# Antibody Fv design against FlgD Ig-like domain-containing protein

Target, a bacterial FlgD Ig-like domain-containing protein: MKRYAWAVLGLGLRAAGAAVSGAWGQTPPPVVELKQNYPNPFNPATTIPFALSGELFANGHRPRVTLKIYNVLAQLVVVPILQGTGEPLDNLELTCSSPSGCAYSAYWDGNVPRTGEQAASGVYLYQLTVDGRRYTKKMIVMK

Starting Fv, numbered sequentially along the heavy (H:) and light (L:) chains: VH: QVQLQESGPGLVKPSETLSLTCTVSGGSISSSNYSWTWIRQSPGKGLEWIGHIYSSGRTNYNPSLKSRLTISIDTSKTQFSLKLSSVTAADTAIYYCVRASQNLHLDIWGQGTMVTVSS VL: DIQMTQSPSSLSASVGDRVTITCQASQDISDFLNWYQQKPGKAPKLLIYDATKLQTGVPSRFSGSGSGTDFTFTISSLQPEDIATYFCQHGLGLPYAFGGGTKVEIK

The two are predicted to dock like this:
């Protein structure tokens, strides 16, 4: 109930998923939140924060998460790592012990594995996939 | 009951290499859930993150130290290490090895070891 | 780089007092802020992670609040064993940084 109360005051209220009780309001907190990378613009490295709500972990479920970075031609540039574990975010199962959900971050050092070179200046897209659902934002490399 | 313990010389001469080892007991160092971290503390600078290493061997370093810094891991010995070259008096500090989880939750600390840089 | 500014640098309070320490980040760090206690001669100990979450085994008189740039650490009723220096630390991304610390003493 307290999450719903602050959501009404700040961000609105929550999802209307399958027969969900108590999850009413204007704009409930998103189940998956892909956040703006930091720094942005960046050179050479950036952090990509995201958050998963506790309902994604219900009944012991471990959501599968992928994060891919593309150039403006939709070519895959890199799959960054999850900070804290160092594992690439490539269909990676995540865990969360908090009922309210967990915050995560990915890291990209700016290297392009295919070429072995640093990413060129320009606009890049990063796409988070959580259990098949996709979320996209853009970021700026500025050398 | 994972425990971390620093070891190495307490006195290092200027311009030489500071070398420390952290021994991890009561658990494995091979888990992908953690990074293995060096933190130092000095009276003038407080707590400073030096860098960390994952079981894969991947490292991240504090940019201020990166040119002089090597962190290594040996999973068969359950150890990770720190080498800091070309030391000066500014490198005098207590050095801690620390287990970190996501968002740099520094949840298990060694006791710390004092390293003095002096001629 | 993200700078962490703690206030006050030191304080004295009586047993049973409510103690409040603040930490300010130079930019938005969401909830990626951790609090540590360091008793004299000892290594730091994690008390609060991700701004508000209490580490296992930590007494409930310790709490944290805030998000974004402004964070507060509270001891609801100061005990003699709480004499220590307290540090905040951001976990948003590289490079990581700590606050300058707050030394807590008993009057």
């Amino acid at each position: 109930m307290k999450r719903y109360a602050w959501a009404v005051l700040g961000l609105g209220l929550r999802a209307a998923g399958a027969a969900v009780s108590g999850a009413w309001g204007q704009t409930p907190p998103p189940v998956v939140e892909l956040k703006q990378n930091y720094p942005n613009p960046f050179n050479p490295a950036t952090t990509i924060p995201f958050a998963l709500s506790g309902e994604l972990f219900a009944n012991g479920h471990r959501p599968r998460v992928t994060l891919k970075i593309y150039n403006v031609l939709a070519q895959l540039v890199v799959v960054p790592i999850l900070q804290g574990t160092g594992e690439p975010l490539d269909n990676l199962e995540l865990t969360c012990s908090s009922p309210s959900g967990c915050a995560y971050s990915a890291y990209w050092d700016g290297n392009v594995p295919r070429t072995g070179e640093q990413a060129a200046s320009g606009v890049y897209l990063y796409q988070l996939t959580v259990d098949g659902r996709r979320y996209t934002k853009k970021m700026i490399v500025m050398k | 009951q994972v425990q971390l313990q620093e070891s190495g010389p307490g006195l290092v001469k200027p311009s030489e290499t500071l070398s420390l080892t952290c021994t991890v007991s009561g658990g494995s160092i091979s888990s992908s859930n953690y990074s293995w971290t060096w933190i130092r503390q000095s009276p003038g600078k407080g707590l400073e993150w030096i860098g960390h290493i994952y079981s894969s061997g991947r490292t991240n370093y504090n940019p201020s130290l990166k040119s002089r810094l090597t962190i290594s891991i040996d999973t068969s010995k359950t150890q990770f290490s720190l080498k800091l070259s070309s030391v000066t008096a500014a490198d005098t500090a207590i050095y801690y090895c620390v287990r970190a989880s996501q968002n740099l939750h520094l949840d298990i600390w060694g006791q710390g070891t004092m390293v003095t840089v002096s001629s | 780089d993200i700078q962490m500014t703690q206030s006050p640098s030191s304080l004295s309070a009586s047993v049973g007092d409510r103690v409040t320490i603040t930490c300010q980040a130079s930019q938005d760090i969401s909830d990626f802020l951790n609090w540590y206690q360091q008793k004299p001669g000892k290594a730091p100990k994690l008390l609060i992670y991700d701004a508000t979450k209490l580490q296992t085994g930590v007494p409930s008189r310790f709490s944290g609040s805030g998000s974004g740039t402004d964070f507060t650490f509270t001891i609801s009723s100061l005990q003699p064993e709480d004499i220590a220096t307290y540090f905040c630390q951001h976990g948003l991304g590289l490079p990581y940084a700590f606050g300058g610390g707050t030394k807590v003493e008993i009057k």

All structures and binding outcomes here are computed predictions, not laboratory measurements.

## CDR-H1, CDR-H2 and the light-chain loops

For the H:Y54E and L:L92F variant, we'd expect weaker binding than for the starting design, the current lead. H:Y54 lies against target G84, T85 and G86, and L:L92 against Y38 (unprefixed residues are the target's). The variant has no reliable pose. Charged glutamate may cover the glycine-rich loop poorly, though either mutation could be responsible.

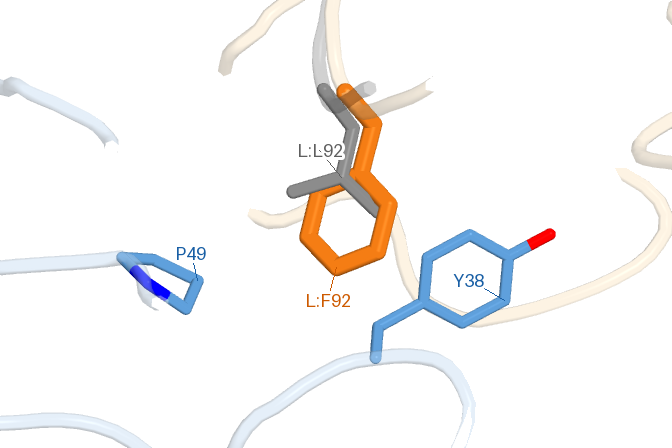
L:L92F near Y38 and P49, with the old side chain gray, the new one orange and target residues blue. Throughout, dashed lines are the polar contacts of just the one model drawn; the description keeps to bonds found in a majority of the models.

The H:Y34G and H:S35W variant looks like a far worse binder in prediction. In the current lead, H:Y34 grazes G84 and H:S35 hydrogen-bonds to it, backbone to backbone. Flexible glycine beside bulky tryptophan could disturb this close approach, but the new placement is uncertain.

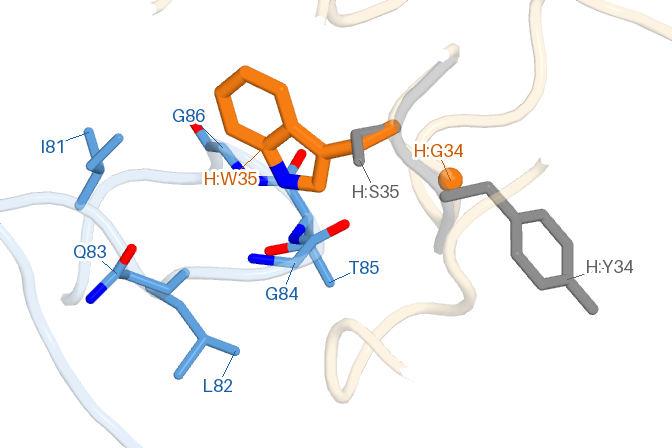
H:S35W and H:Y34G beside target residues I81 through G86.

With H:R58Y, L:S30F and L:G93S, predicted affinity falls sharply. The mutations remove the charge that pairs H:R58 with D109 and the L:S30 hydroxyl by K35, while adding a side chain near T47 and Q83. No dependable pose shows which matters.

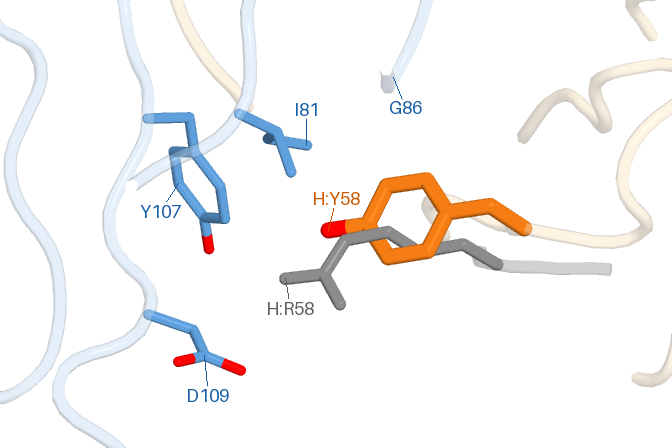
H:R58Y with target I81, G86, Y107 and D109.

For the H:S32D, H:R58K and H:Q102A variant, we'd expect much weaker binding. H:S32 rests against E87, so aspartate there may be repelled. Alanine also shortens the side chain that meets Y104, while lysine retains the charge near D109. The resulting contacts are unresolved.

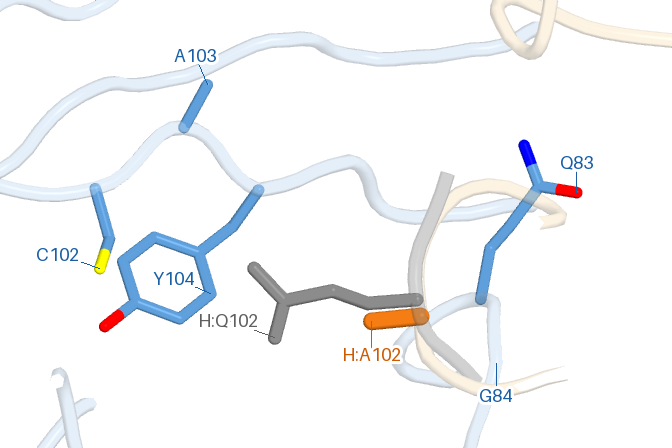
H:Q102A with target Q83, G84, C102, A103 and Y104.

The H:S35Y, H:N60F and L:F32L variant is modelled as a far worse binder, without a trustworthy pose. It introduces rings near G84 and Y107 and removes the one lying on P49, A103 and Y104. Both crowding and lost aromatic packing are plausible causes.

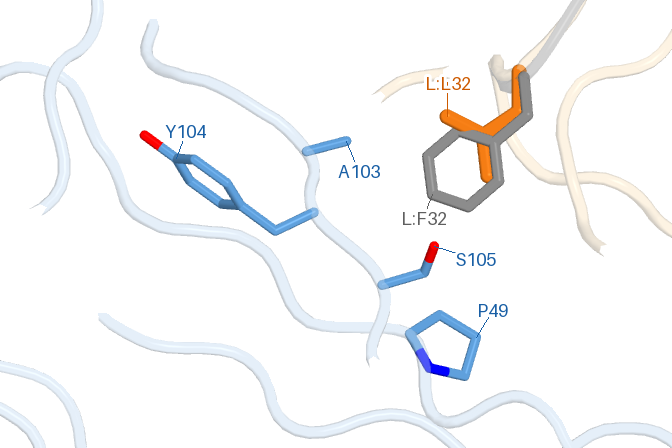
L:F32L with target P49, A103, Y104 and S105.

With H:S32G and H:R58M, predicted affinity rises sharply, and this variant becomes the current lead. Methionine gives up the D109 salt bridge but keeps I81 and adds Y107, neighbors that suit a flexible, nonpolar chain. H:G32 only brushes T85 through E87.

Elsewhere, H:S35 and H:Y54 gain hydrogen bonds to the G84 backbone and H:N60 to Y107, while L:Q27 loses its bond to Y38. The heavy chain may be seating better, though neither mutation can be credited alone.

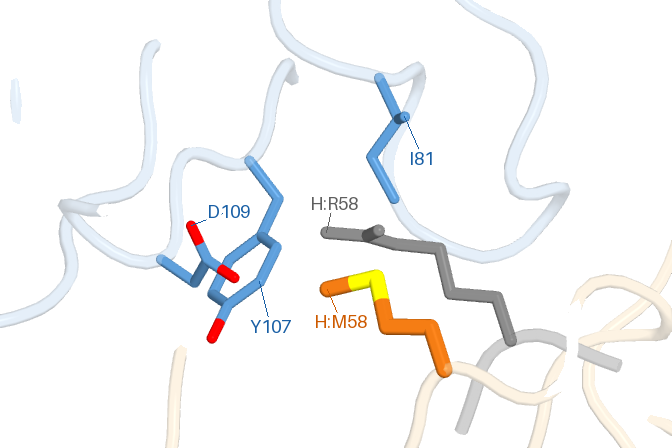
H:R58M with target I81, Y107 and D109.

For the H:S55H, H:M58K and H:A100V variant, we'd expect stronger binding, and all three mutations carry forward. Histidine reaches E87 with a hydrogen bond where serine had no lasting contact. H:K58 loses methionine's packing, so that packing appears dispensable, and H:V100 skims G84 as alanine did.

H:Y54 shifts its packing and hydrogen bond from G84 to Q83, H:Q102 gains contact with L82, and H:N103 loses its bond to the A103 backbone. The new link to E87 may help offset the losses.

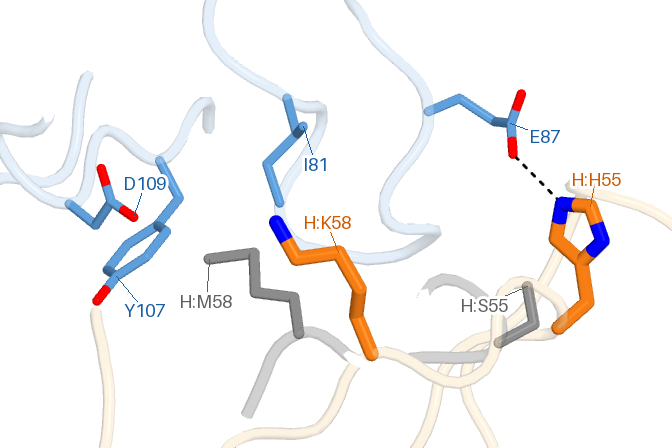
H:M58K and H:S55H with target I81, E87, Y107 and D109.

## Around target Q83 and G84

The H:S35H and L:L94Y variant looks like a worse binder in prediction. Histidine packs against G84 and still hydrogen-bonds to it, but the backbone-to-backbone bond disappears. Tyrosine lies against Q83 and Y107, where leucine only grazed Q83. Despite other gains, H:Q102 loses its bond to the E93 backbone and L:Q27 leaves Y38. The added packing apparently fails to repay these losses.

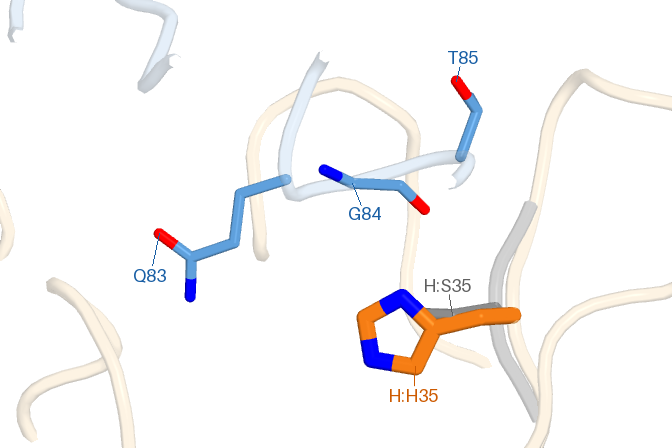
H:S35H with target Q83, G84 and T85.

With H:Y54M and L:G91Y, computed affinity drops steeply. Methionine keeps T85 and G86 but loses I81 and the hydrogen bond to the Q83 backbone. L:Y91 gains a bond to Q83 through its own backbone. This suggests that the ring and hydroxyl of H:Y54 matter, although replacing the light-chain glycine may also carry a cost.

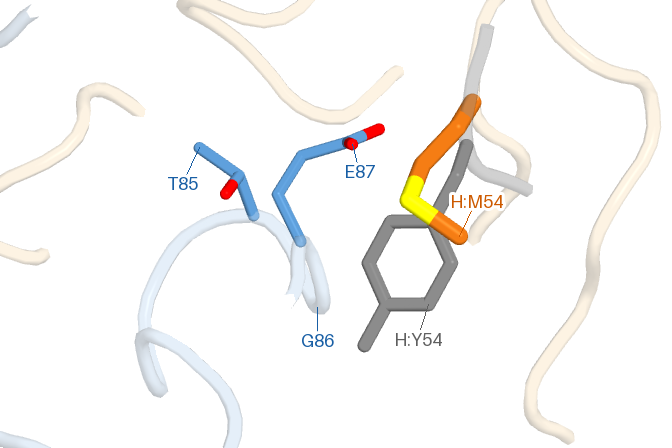
H:Y54M with target T85, G86 and E87.

## CDR-H3 and the light-chain contacts at K35

For the H:Q102K and L:D31N variant, we'd expect far weaker binding. In the current lead, H:Q102 nestles among target L82, T85, L94 and Y104, hydrogen-bonding to T95 and the backbones of E93 and T95. Lysine cannot both donate and accept bonds as that amide can, and L:N31 lacks the charge for aspartate's salt bridge with K35. The variant cannot be placed reliably.

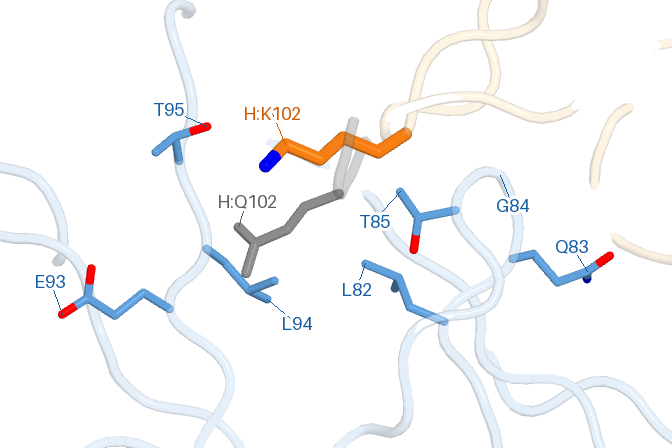
H:Q102K with target L82 through T85 and E93 through T95.

The H:Q102F and L:S30A variant is modelled as a much worse binder, with no settled pose. Phenylalanine brings rigid, nonpolar bulk to glutamine's partly polar site, and alanine lacks a hydroxyl to offer K35. Either could explain the result.

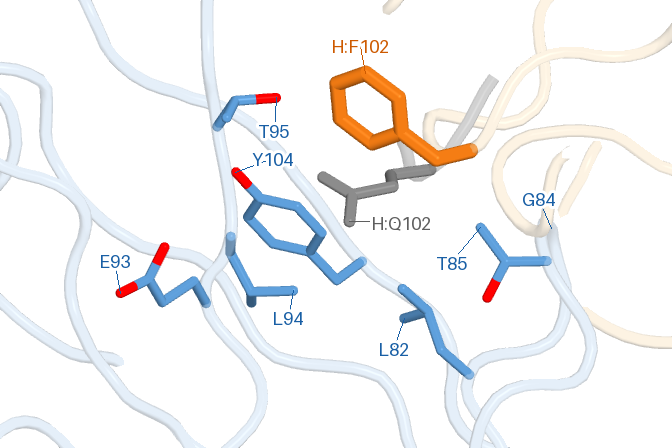
H:Q102F with target L82, T85, E93, L94, T95 and Y104.

With H:S101D and L:P95L, predicted affinity rises, giving a new current lead. H:D101 only skims G84 and T85, much as serine skimmed G84, and neither L:P95 nor L:L95 steadily touches the target, so direct contacts do not explain the gain.

The effect may come through loop shape. H:H55 now packs against E87, H:N103 regains its bond to A103, and the L:G91 backbone bonds to Q83. Meanwhile, L:K53 loses S100, L:L92 loses P49, and L:Y96 loses its bond to Q83.

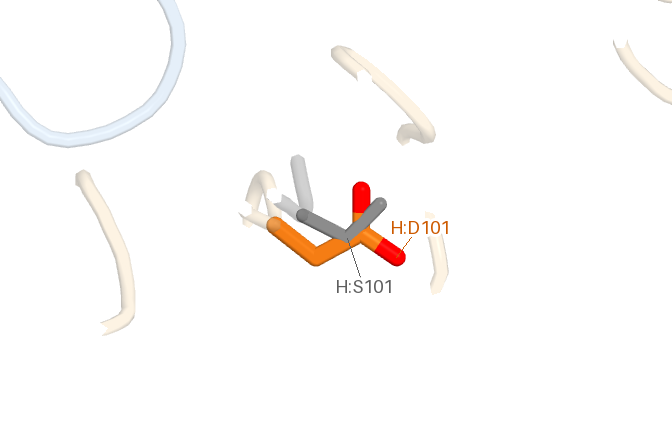
H:S101D, with no target residue near enough to draw.

For the H:Y34T, H:N103Y and L:Y96L variant, we'd expect much weaker binding. H:N103 fits against C102 and Y104 while bonding to the A103 backbone, a geometry tyrosine may be too long to match. The two replaced tyrosines make only glancing contact but could support their loops. The new pose is too uncertain to tell.

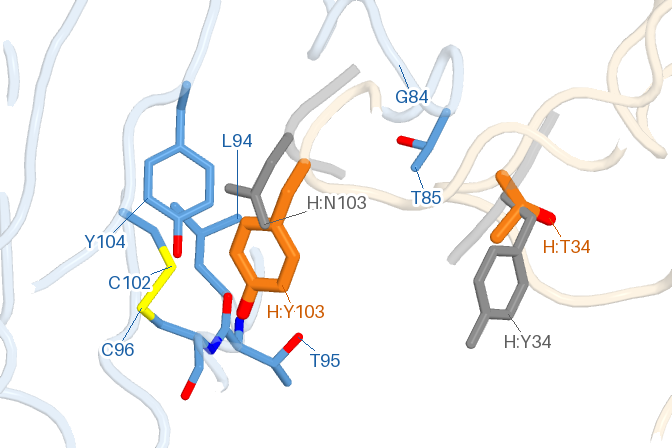
H:N103Y and H:Y34T with target G84, T85, L94 through C96, C102 and Y104.

## CDR-H3 and the flanking loops

The H:L104Y and L:Y49R variant looks like a far worse binder in prediction. Tyrosine meets Q83 as leucine did, while arginine abandons the framework contact with S98. H:G32 and H:S35 lose their backbone bonds to T85 and G84, and H:Y54 leaves I81. Extra bulk at H:104 may displace the heavy-chain loops, though its effect is not isolated.

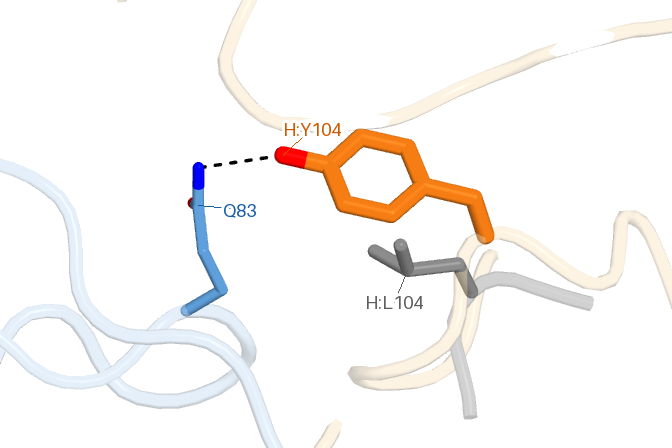
H:L104Y beside target Q83.

With H:H55K, H:L104Y and L:S30L, predicted affinity falls sharply and no reliable pose emerges. Lysine could in principle pair with E87, but may not reproduce histidine's fit. The variant also puts a ring beside Q83 again and offers K35 a nonpolar leucine in place of a hydrogen-bonding serine.

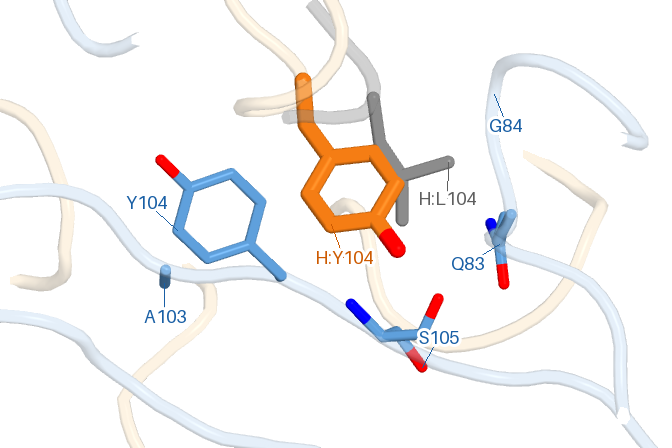
H:L104Y with target Q83, G84, A103, Y104 and S105.

For the H:Q102G, L:D31I and L:Y49Q variant, we'd expect binding on par with that of the current lead, which stays. Glutamine's hydrogen bonds, the K35 salt bridge and the S98 contact all go, along with some contacts elsewhere. H:N60 gains a bond to Y107, and L:F32 trades Y104 for K35. These gains do not obviously explain the tie, but the three replaced side chains appear not to be essential.

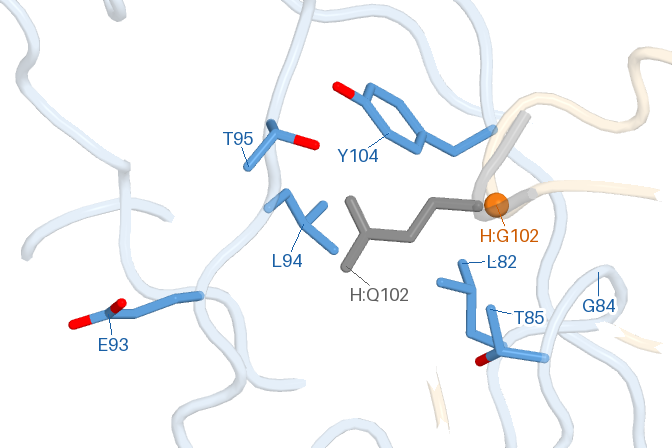
H:Q102G with target L82, G84, T85, E93 through T95 and Y104.

The H:N33T, H:Y54Q and H:L104Q variant is modelled as a far worse binder, in a shifted pose. H:Q54 bonds to the G86 backbone but loses I81 and Q83. H:Q104 adds G84 to its Q83 contact, and H:T33 remains peripheral. Although new contacts form, the backbone bonds of H:G32 and H:S35 break, again suggesting that alignment along this target loop matters.

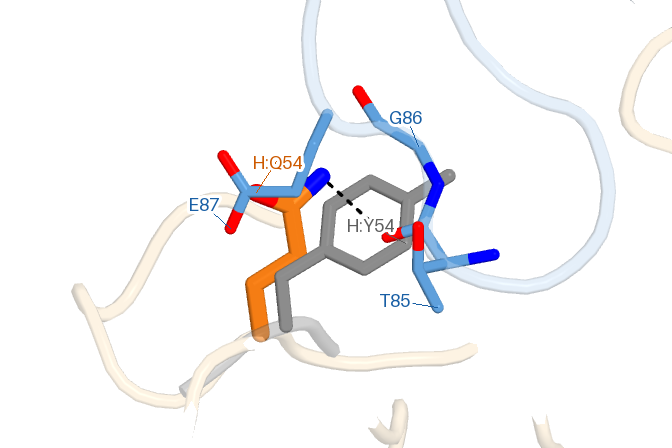
H:Y54Q with target T85, G86 and E87.

## The whole interface

The best design carries H:S32G, H:S55H, H:R58K, H:A100V, H:S101D and L:P95L. It has a confidently modelled interface and is predicted to bind far better than the start.

Final sequence: VH: QVQLQESGPGLVKPSETLSLTCTVSGGSISSGNYSWTWIRQSPGKGLEWIGHIYHSGKTNYNPSLKSRLTISIDTSKTQFSLKLSSVTAADTAIYYCVRVDQNLHLDIWGQGTMVTVSS VL: DIQMTQSPSSLSASVGDRVTITCQASQDISDFLNWYQQKPGKAPKLLIYDATKLQTGVPSRFSGSGSGTDFTFTISSLQPEDIATYFCQHGLGLLYAFGGGTKVEIK

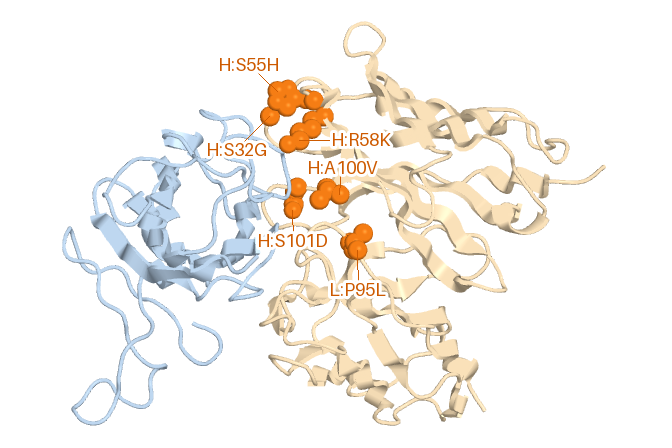
The final complex, with the target pale blue, the binder pale orange and mutated side chains as orange spheres.

The predictions favor a close fit along target I81 through E87. That means small residues at H:32 and H:35 whose backbones reach T85 and G84, tyrosine at H:54, histidine at H:55 facing E87, and leucine at H:104 against Q83. Asparagine suits H:103 beside A103. Glutamine makes extensive contacts at H:102, although glycine is tolerated in one combination.

On the light chain, they favor serine at L:30 for K35, an aromatic ring at L:32 over P49 and Y104, and leucines at L:92 and L:94 against Y38 and Y107. The salt bridges to D109 and K35 appear optional.

Variants fare worse in prediction when they carry rings at H:35 or H:104, lysine or phenylalanine at H:102, nonpolar residues at L:30, or a replacement for H:Y54. Because every variant combines mutations, these preferences remain inferences.